# Side-chain replacements in a minibinder against ribonuclease VapC

The target was the bacterial ribonuclease VapC.

Target sequence: MRLIDSNVLVYVHDRTSPKQAVARGIVAGVLRGAEPGCVAVQNLSELYAVITNARRVAHPLAPADAARVVRLYWQSSRLTKLMPTVGTFGRFLDLLASTRASGADTFDAFLAATALEHGVTEVYTENTTHLERFGLRAINPFVS

Starting binder sequence: QDPEEYMFDDSPEDFKDAVRSYLVENNLEELLEDEEFKETMGEFYDRLENRGEDSFILALEIAITVEKFIDRYRSQ

Predicted structure:
């Protein structure tokens, strides 16, 4: 089972991106049951934040439409949702101590802690070096 | 390819064919004659022709809705 990082989900909903077709193929494969896949709830909240923001995407969705998108992902039985646990926060603190991560990098550390607590070790992402720093095997689907 | 991949295409005809093919391949073609299913899917296909809607979002909504009809049908 592979985690789908927020940047892959953003490309699904960014009609100006040349990466949209690849991102849609990954998500469609999971939603149709062809491959097992998951997201952290953090990925869904980040998706909402990015796709509603005109500084981040050329064609932002209205808040109501973005909420509908996120709710559809949340409702799908084929996309596993990873919830942080008490153990997740302990793992997060251990990652911070061992990597000395700071600032915005701590959000990648928390995502990695959430995934690892659920036994998920692989992630589809464009942000490969940052997530590998925290012990995930990163797969960039946009490179040949 | 999985026939369900067509549910993420922009063409309404390709969507109809994908849903039909999926139900037939899974021995669920009786749903194609269900009046509530036909009405619900007809409303989705009309929305696909609406230029203001993202076809991928609508396809996701269709997929979840078809799952609900299948679950209800199998529980009878």
């Amino acid at each position: 089972m592979r985690l789908i990082d927020s940047n892959v989900l953003v490309y699904v909903h960014d009609r100006t991106s040349p990466k949209q077709a690849v991102a849609r193929g990954i998500v469609a494969g999971v939603l149709r049951g062809a491959e097992p896949g998951c997201v952290a709830v953090q990925n869904l909240s980040e998706l909402y934040a990015v796709i509603t923001n005109a500084r981040r995407v050329a064609h932002p969705l209205a808040p109501a439409d973005a909420a509908r998108v996120v709710r559809l992902y949340w409702q799908s039985s084929r996309l596993t949702k990873l919830m942080p646990t008490v153990g997740t926060f302990g793992r997060f603190l251990d990652l911070l101590a061992s990597t000395r991560a700071s600032g915005a990098d701590t959000f990648d550390a928390f995502l990695a802690a959430t995934a690892l607590e659920h036994g998920v070790t692989e992630v589809y992402t464009e942000n490969t070096t940052h997530l590998e720093r925290f012990g995930l095997r990163a797969i960039n689907p946009f490179v040949s | 390819q999985d026939p369900e991949e067509y549910m993420f295409d922009d063409s309404p005809e390709d969507f109809k064919d994908a849903v039909r093919s999926y139900l037939v391949e899974n021995n669920l073609e009786e749903l194609l004659e269900d009046e509530e299913f036909k009405e619900t899917m007809g409303e989705f296909y009309d929305r696909l022709e609406n230029r203001g809607e993202d076809s991928f979002i609508l396809a996701l909504e269709i997929a979840i809705t078809v799952e609900k009809f299948i679950d209800r049908y199998r529980s009878q």

All structures and binding changes here were computed, not measured, and reflect how a structure prediction model judged each variant's interface.

## p.Phe56Gln and p.Leu60Tyr

Both replacements lay in the binder's fifth helix, where Phe56 rested against target Val12, His13 and Arg24, and Leu60 against target Leu31, Leu72 and Tyr73. Predicted binding was weaker, and the mutant could not be placed reliably on the target. Polar glutamine and bulky tyrosine may both have suited this largely hydrophobic surface poorly. The starting sequence remained the best design so far.

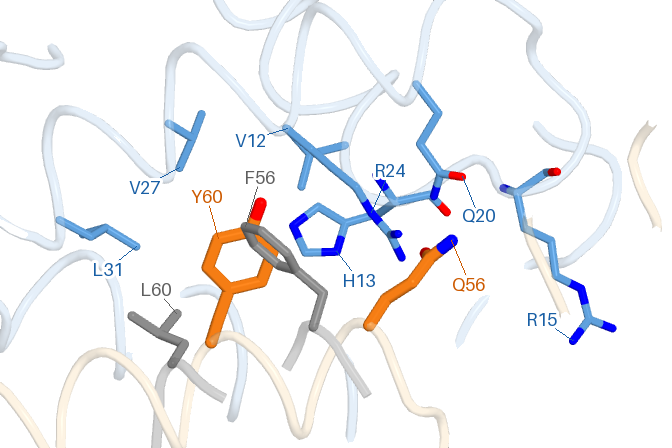
Replacements p.Phe56Gln and p.Leu60Tyr near target Val12, His13, Arg24 and Leu31, with old side chains gray, new ones orange and target residues blue. Throughout, dashed lines are the polar contacts of just the one model drawn; the discussion ignores those that don't recur across predictions.

## p.Glu4Gln, p.Glu53Trp and p.Glu61Met

Binder Glu4, in the first helix, lay against target Arg32. Loop residue Glu53 and fifth-helix Glu61 formed salt bridges with target Arg68, and Glu61 also touched target Leu72. This mutant was predicted to bind more weakly and was dropped. Its position was uncertain, but removing negative charge beside target arginines was a plausible cause.

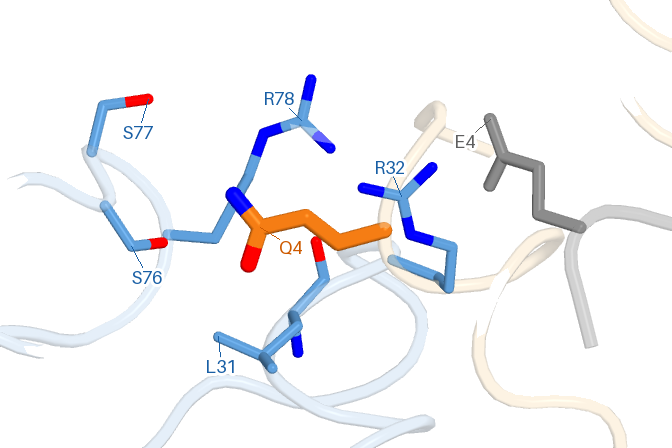
Replacement p.Glu4Gln laid onto the earlier pose, near target Leu31, Arg32 and Arg78.

## p.Ile57Asp and p.Glu61Gln

In the fifth helix, binder Ile57 contacted target Val69, while Glu61 paired with target Arg68. The modelled interface deteriorated, so neither replacement was kept. No dependable arrangement emerged; placing a carboxylate against valine or neutralizing the salt bridge could have been responsible.

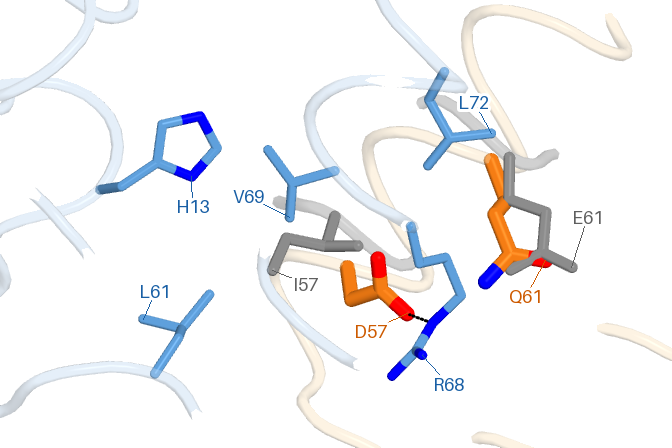
Replacements p.Ile57Asp and p.Glu61Gln near target His13, Arg68, Val69 and Leu72.

## p.Phe56Ile and p.Ile64Asn

Binder Phe56 covered target Val12, His13 and Arg24, and Ile64, two turns along the helix, met target Leu72 and Ser76. The pair was predicted to weaken binding and was discarded. The binder's placement was again doubtful. Isoleucine lacks the broad face of a ring and asparagine is polar, so hydrophobic contact may have suffered at both sites.

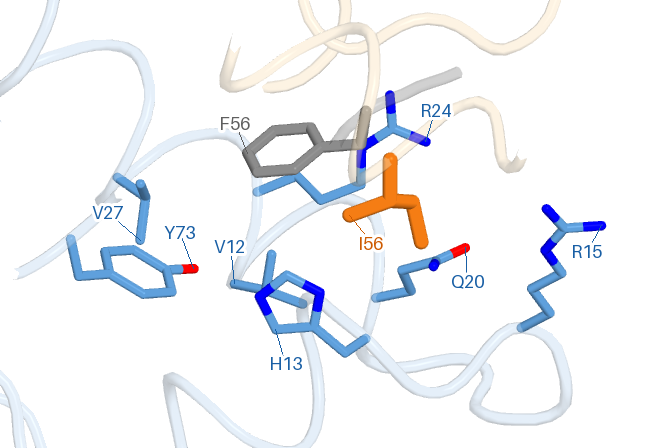
Replacement p.Phe56Ile near target Val12, His13 and Arg24.

## p.Phe8Tyr and p.Ile64Val

Binder Phe8, in the first helix, touched target Ala28, while Ile64 sat against target Leu72 and Ser76. Predicted binding was much stronger, making this mutant the best design so far.

The binder shifted on the target. Tyr8 still met Ala28, Val64 added target Gln75 to the earlier contacts, and binder Ile57 reached target His13. Valine, one carbon smaller than isoleucine, may have let the helix settle better, although the replacements were not tested separately.

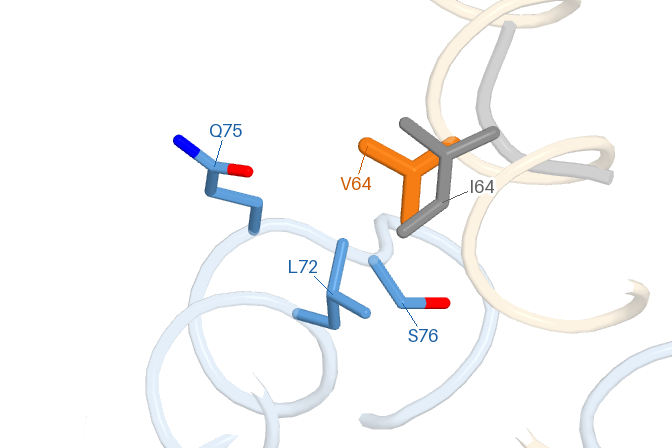
Replacement p.Ile64Val near target Leu72, Gln75 and Ser76.

## p.Leu60Tyr and p.Glu61Asp

Binder Leu60 nestled among target Leu31, Leu72 and Tyr73, and its neighbor Glu61 now simply leaned on Leu72. The modelled interface deteriorated sharply, and the mutant was rejected. It had no trustworthy binding position. As tyrosine at 60 had also accompanied the earlier loss, crowding of this hydrophobic site seemed likely.

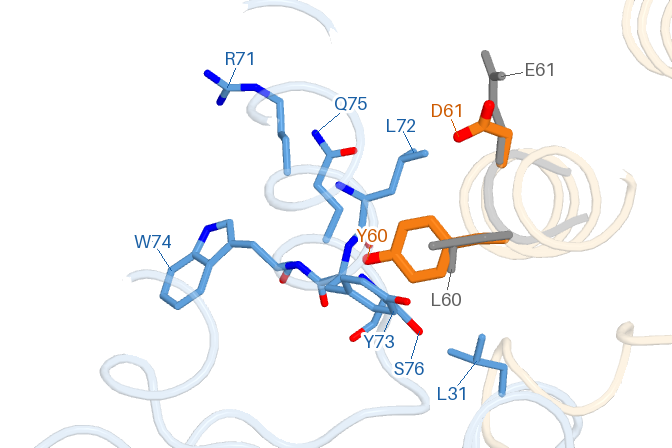
Replacements p.Leu60Tyr and p.Glu61Asp laid onto the earlier pose, near target Leu31, Leu72 and Tyr73.

## p.Tyr22Ile and p.Phe56Met

Binder Tyr22, in the second helix, hydrogen-bonded to target Arg78, and Phe56 lay across target Val12, Arg24, Val27 and Ala28. The mutant was predicted to bind more weakly and was set aside.

Ile22 touched Arg78 but could not hydrogen-bond, and Met56 kept the old contacts except Ala28. The binder moved, gaining contacts through Met7, Tyr8 and Ala18 while Ile57 left target His13 and Val64 left target Leu72. Flexible methionine may have anchored the helix less well than a ring.

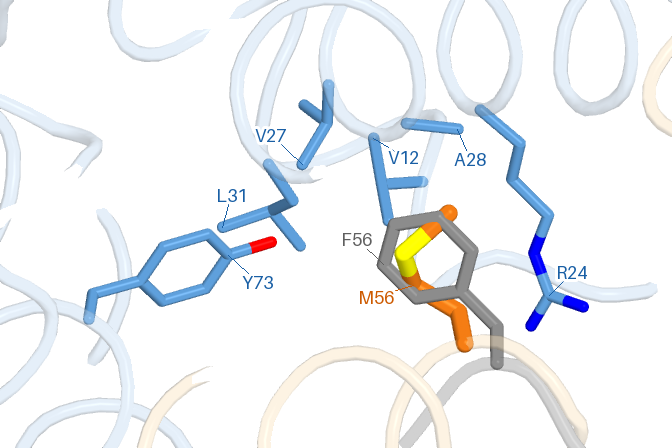
Replacement p.Phe56Met near target Val12, Arg24, Val27 and Ala28.

## p.Tyr22Phe and p.Phe56Leu

The same binder positions changed again: Tyr22, bonded to target Arg78, and Phe56, on the patch around target Val12 and Val27. Predicted binding was far weaker, so the best design so far stood. The model found no convincing placement. Hydrophobic character alone was perhaps insufficient at 56, though the missing hydroxyl at 22 could also have mattered.

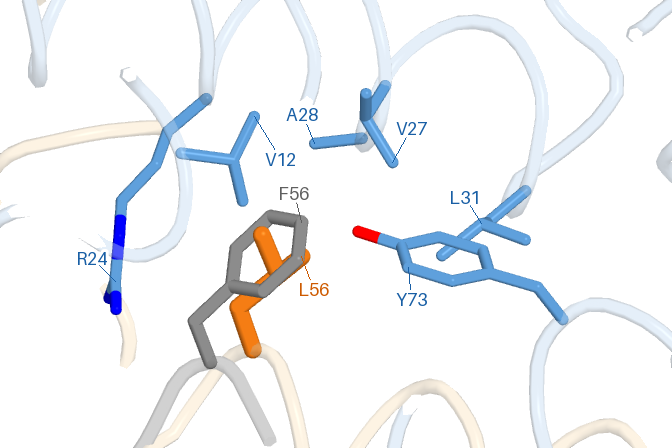
Replacement p.Phe56Leu near target Val12, Arg24 and Val27.

## p.Asp2Ser and p.Tyr8Phe

Binder Asp2, in the N-terminal loop, had no lasting target contact, while Tyr8, here returned to phenylalanine, touched target Ala28. The modelled interface improved, and this mutant became the best design so far.

Ser2 hydrogen-bonded to target Arg78, and Phe8 reached target Leu31 as well as Ala28. Binder Glu4 gained contact with Leu31 and a hydrogen bond to target Ser76. A better-seated first helix apparently outweighed fifth-helix losses at target Val69, Ser76 and the Ser77 backbone.

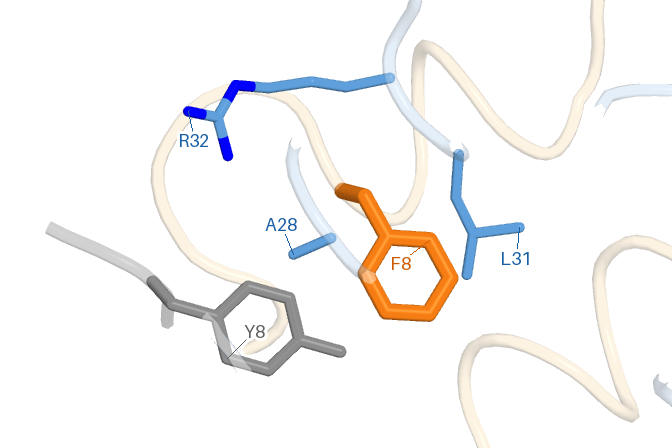
Replacement p.Tyr8Phe near target Ala28, Leu31 and Arg32, with the old binder laid onto the new pose.

## p.Glu4Asp, p.Asp9Tyr and p.Glu67Ala

Binder Glu4 lay against target Leu31, Ser76 and Arg78, hydrogen-bonding to Ser76 and the backbone of Ser77 and Arg78. Binder Asp9 grazed target Arg32, and fifth-helix Glu67 hydrogen-bonded to target Ser77. Together the replacements were predicted to weaken binding greatly, and none was retained.

None of the new residues held a steady contact, and binder Ser2 and Glu5 lost their bonds to Arg78. Aspartate was probably too short to reach the target loop, and alanine's side chain cannot hydrogen-bond.

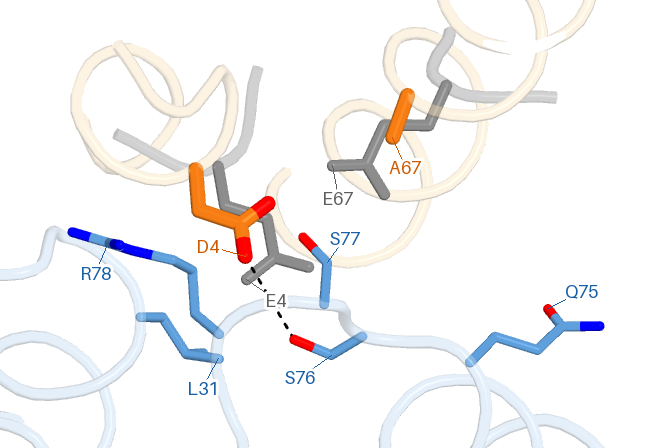
Replacements p.Glu4Asp and p.Glu67Ala near target Leu31, Ser76, Ser77 and Arg78.

## p.Ser11Asp, p.Glu13Ser and p.Ile57Leu

Binder loop residues Ser11 and Glu13 made no persistent target contact, whereas Ile57 touched target His13. Predicted binding was essentially unchanged, and the mutant was not adopted. The loop residues stayed unengaged. Leu57 added target Val69, but binder Leu60 lost target Leu31, so gain and loss may have cancelled.

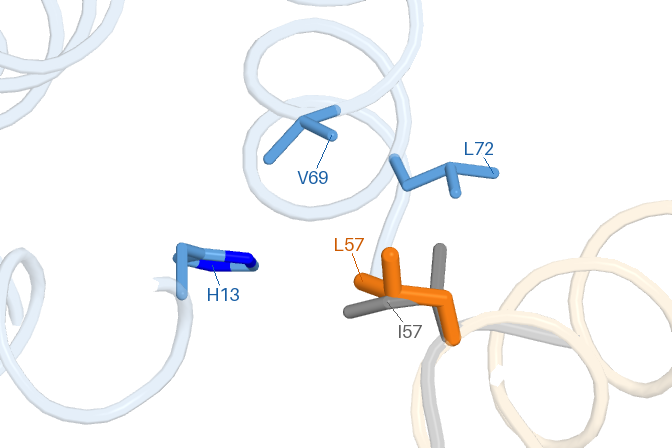
Replacement p.Ile57Leu near target His13, Val69 and Leu72.

## p.Glu61Asp and p.Lys68Arg

In the fifth helix, binder Glu61 rested on target Leu72 and binder Lys68 hydrogen-bonded to target Gln75. The modelled interface neither improved nor deteriorated appreciably, so the best design so far stayed. Asp61 kept Leu72 and formed a salt bridge with target Arg68, while the binder's new arginine had no steady partner. One polar interaction seemed to have been traded for another.

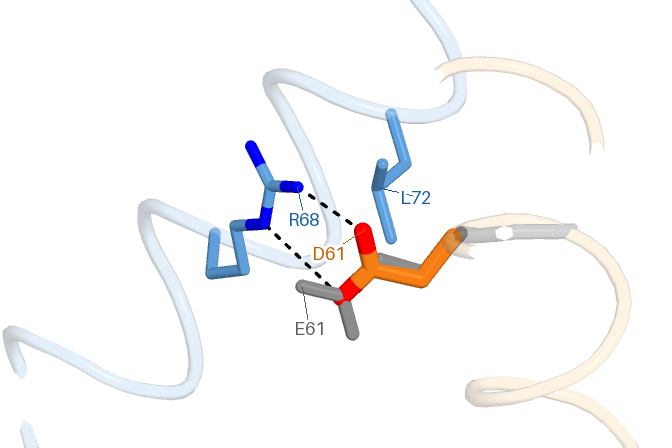
Replacement p.Glu61Asp near target Arg68 and Leu72.

## p.Asp54Gly and p.Glu61Asp

Binder Asp54, in the loop before the fifth helix, formed a salt bridge with target Arg24, and Glu61 touched target Leu72. The mutant was predicted to bind far more weakly and was abandoned. It could not be positioned with confidence. Because Asp61 had just been tolerated, suspicion fell on Gly54, which removed the charge and probably loosened the loop.

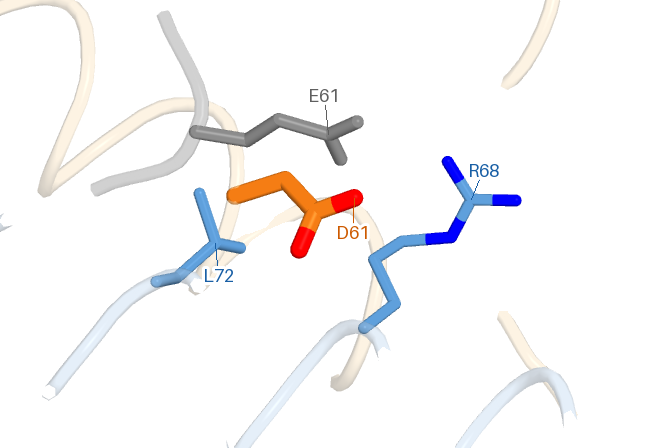
Replacement p.Glu61Asp near target Arg68 and Leu72.

## p.Asp9Ser, p.Lys16Glu and p.Lys38Gln

Binder Asp9 only brushed target Arg32, while Lys16 in the second helix and Lys38 in the fourth had no regular target partners. These replacements were predicted to strengthen binding, and all entered the best design so far.

Ser9 still just brushed Arg32, and Glu16 and Gln38 remained unengaged, so the contacts did not explain the gain. A more negative binder might have suited this arginine-rich surface.

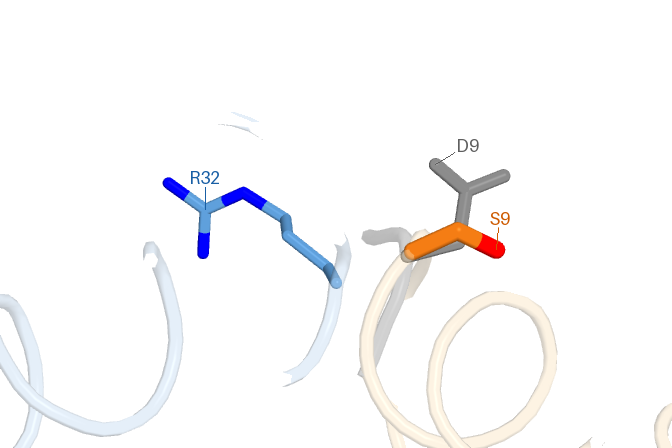
Replacement p.Asp9Ser near target Arg32.

## p.Asp54Glu, p.Glu61Gln and p.Lys68Pro

Binder Asp54 paired with target Arg24, Glu61 lay on target Leu72, and Lys68 lightly touched target Gln75. Predicted binding was much weaker, and the mutant went no further.

Glu54 preserved the salt bridge, Gln61 kept Leu72 and hydrogen-bonded to target Arg68, and Pro68 was unengaged. The binder shifted, gaining contacts elsewhere, but Glu4 lost target Leu31 and its bonds to target Ser76 and the Ser77 backbone. Proline may have distorted the fifth helix, or the longer Glu54 may have displaced it.

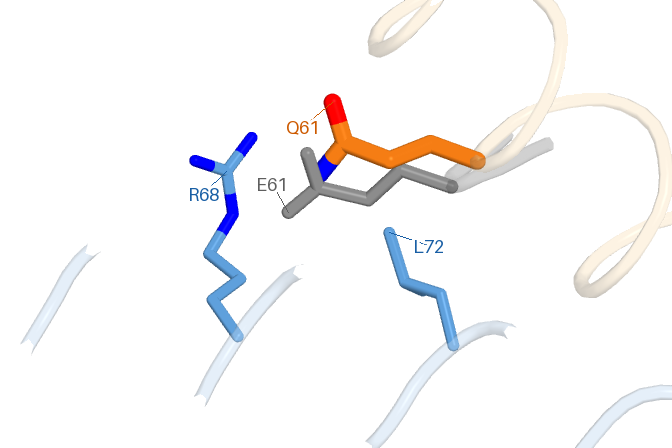
Replacement p.Glu61Gln near target Arg68 and Leu72.

## p.Glu4Arg and p.Glu5Asp

Binder Glu4 touched target Leu31 and Arg78 and hydrogen-bonded to target Ser76 and Ser77. Beside it, Glu5 lay against target Arg32 and formed a salt bridge with Arg78. The modelled interface deteriorated, and both glutamates were retained.

Arg4 and Asp5 merely skimmed Arg32, and new contacts from binder Tyr22, Val64 and Glu67 did not compensate. Arginine was probably repelled by the target's arginines, while aspartate may have lacked reach.

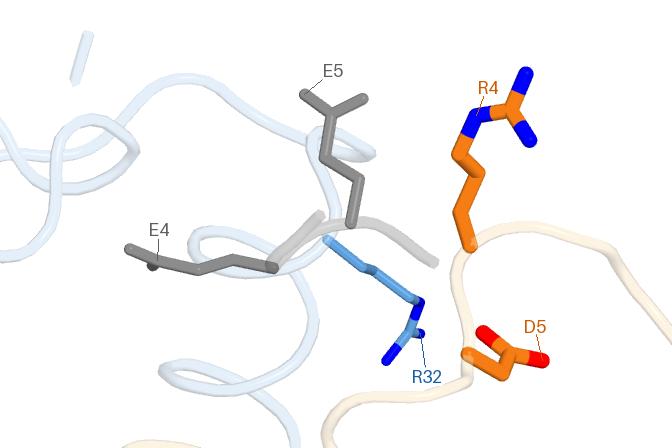
Replacements p.Glu4Arg and p.Glu5Asp near target Arg32, with the old binder laid onto the new pose.

## p.Phe8Asn and p.Leu60Ser

Binder Phe8 covered target Ala28, Leu31 and Arg32, and Leu60 met target Leu31, Leu72 and Tyr73. This pair was predicted to weaken binding severely and was not kept. No reliable complex emerged, presumably because small polar side chains could not replace the hydrophobic packing around Leu31.

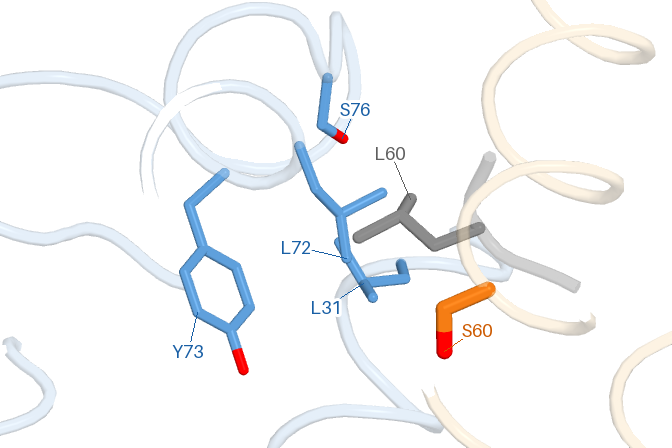
Replacement p.Leu60Ser near target Leu31, Leu72 and Tyr73.

## p.Glu4His, p.Asp54Glu and p.Val64Ile

Binder Glu4 gripped the target loop at Ser76 and Ser77, Asp54 paired with target Arg24, and Val64 touched target Leu72 and Gln75. The mutant was predicted to bind much more weakly and was rejected.

His4 touched target Leu31 and Arg32 without the hydrogen bonds, and Glu54 lost the salt bridge. Ile64 added target Leu31 and Ser76, but the binder shifted and Phe8 left target Ala28 and Leu31. Losing the polar anchors likely outweighed the extra packing.

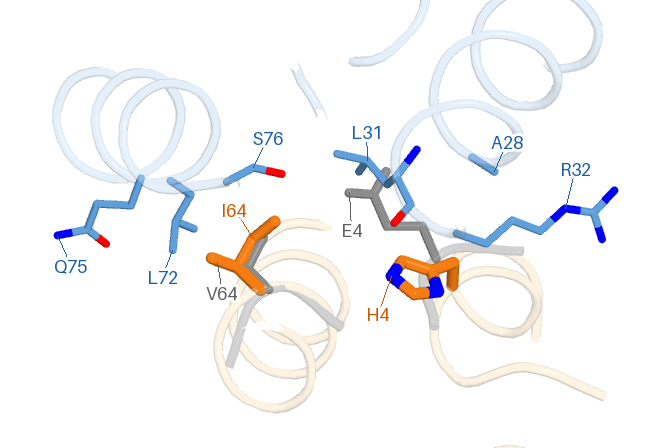
Replacements p.Glu4His and p.Val64Ile near target Leu31, Arg32, Leu72 and Ser76, with the old binder laid onto the new pose.

## p.Ile57Thr and p.Glu67Lys

Binder Ile57 contacted target His13, and Glu67 hydrogen-bonded to target Ser77. Predicted binding stayed about the same, and the replacements were not carried forward.

Thr57 only grazed target His13, Arg68, Val69 and Leu72, and Lys67 barely reached Ser77. Binder Glu4 lost a bond to Ser77, while Phe56 gained target Ala28. Neither replaced side chain therefore appeared essential.

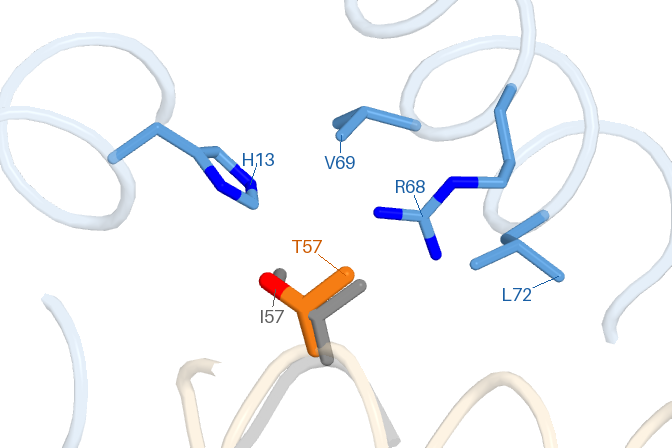
Replacement p.Ile57Thr near target His13, Arg68, Val69 and Leu72.

## The final design and what the predictions favored

The best design overall carried p.Asp2Ser, p.Asp9Ser, p.Lys16Glu, p.Lys38Gln and p.Ile64Val, with Phe8 restored. It was predicted to bind far more tightly than the start, through a confidently modelled interface.

Final binder sequence: QSPEEYMFSDSPEDFEDAVRSYLVENNLEELLEDEEFQETMGEFYDRLENRGEDSFILALEIAVTVEKFIDRYRSQ

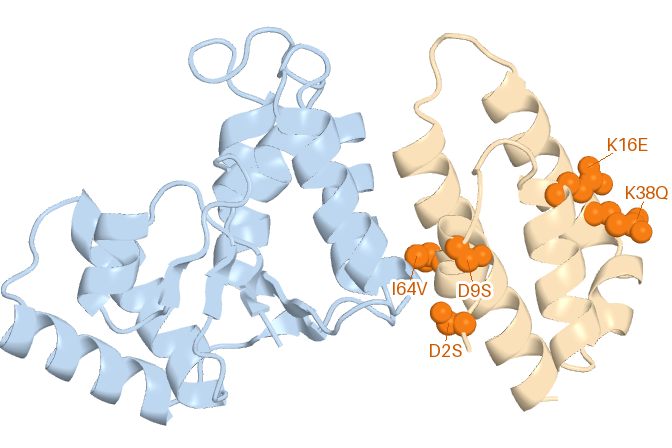
The final complex, with the target pale blue, the binder pale orange and side chains differing from the start as orange spheres.

Every mutant combined replacements, so preferences at single positions remained inferences. The predictions favored a hydrophobic center: binder Phe8 on target Ala28, Leu31 and Arg32; Phe56 on target Val12, Arg24 and Val27; Leu60 among target Leu31, Leu72 and Tyr73; and compact Val64 against target Leu72 and Gln75.

Around that center they favored acids of the right length: binder Glu4 bonded to the target's Ser76–Ser77 loop, Glu5 paired with target Arg78, and Asp54 with target Arg24. Binder positions were more forgiving at 57 (leucine or threonine), 61 (aspartate) and 67 (lysine).

The replacements to avoid, as judged by predicted binding, were nonaromatic residues at binder positions 8 and 56, tyrosine or serine at 60, asparagine at 64, aspartate at 57, proline at 68, and changes to the charge or reach of Glu4, Glu5 and Asp54.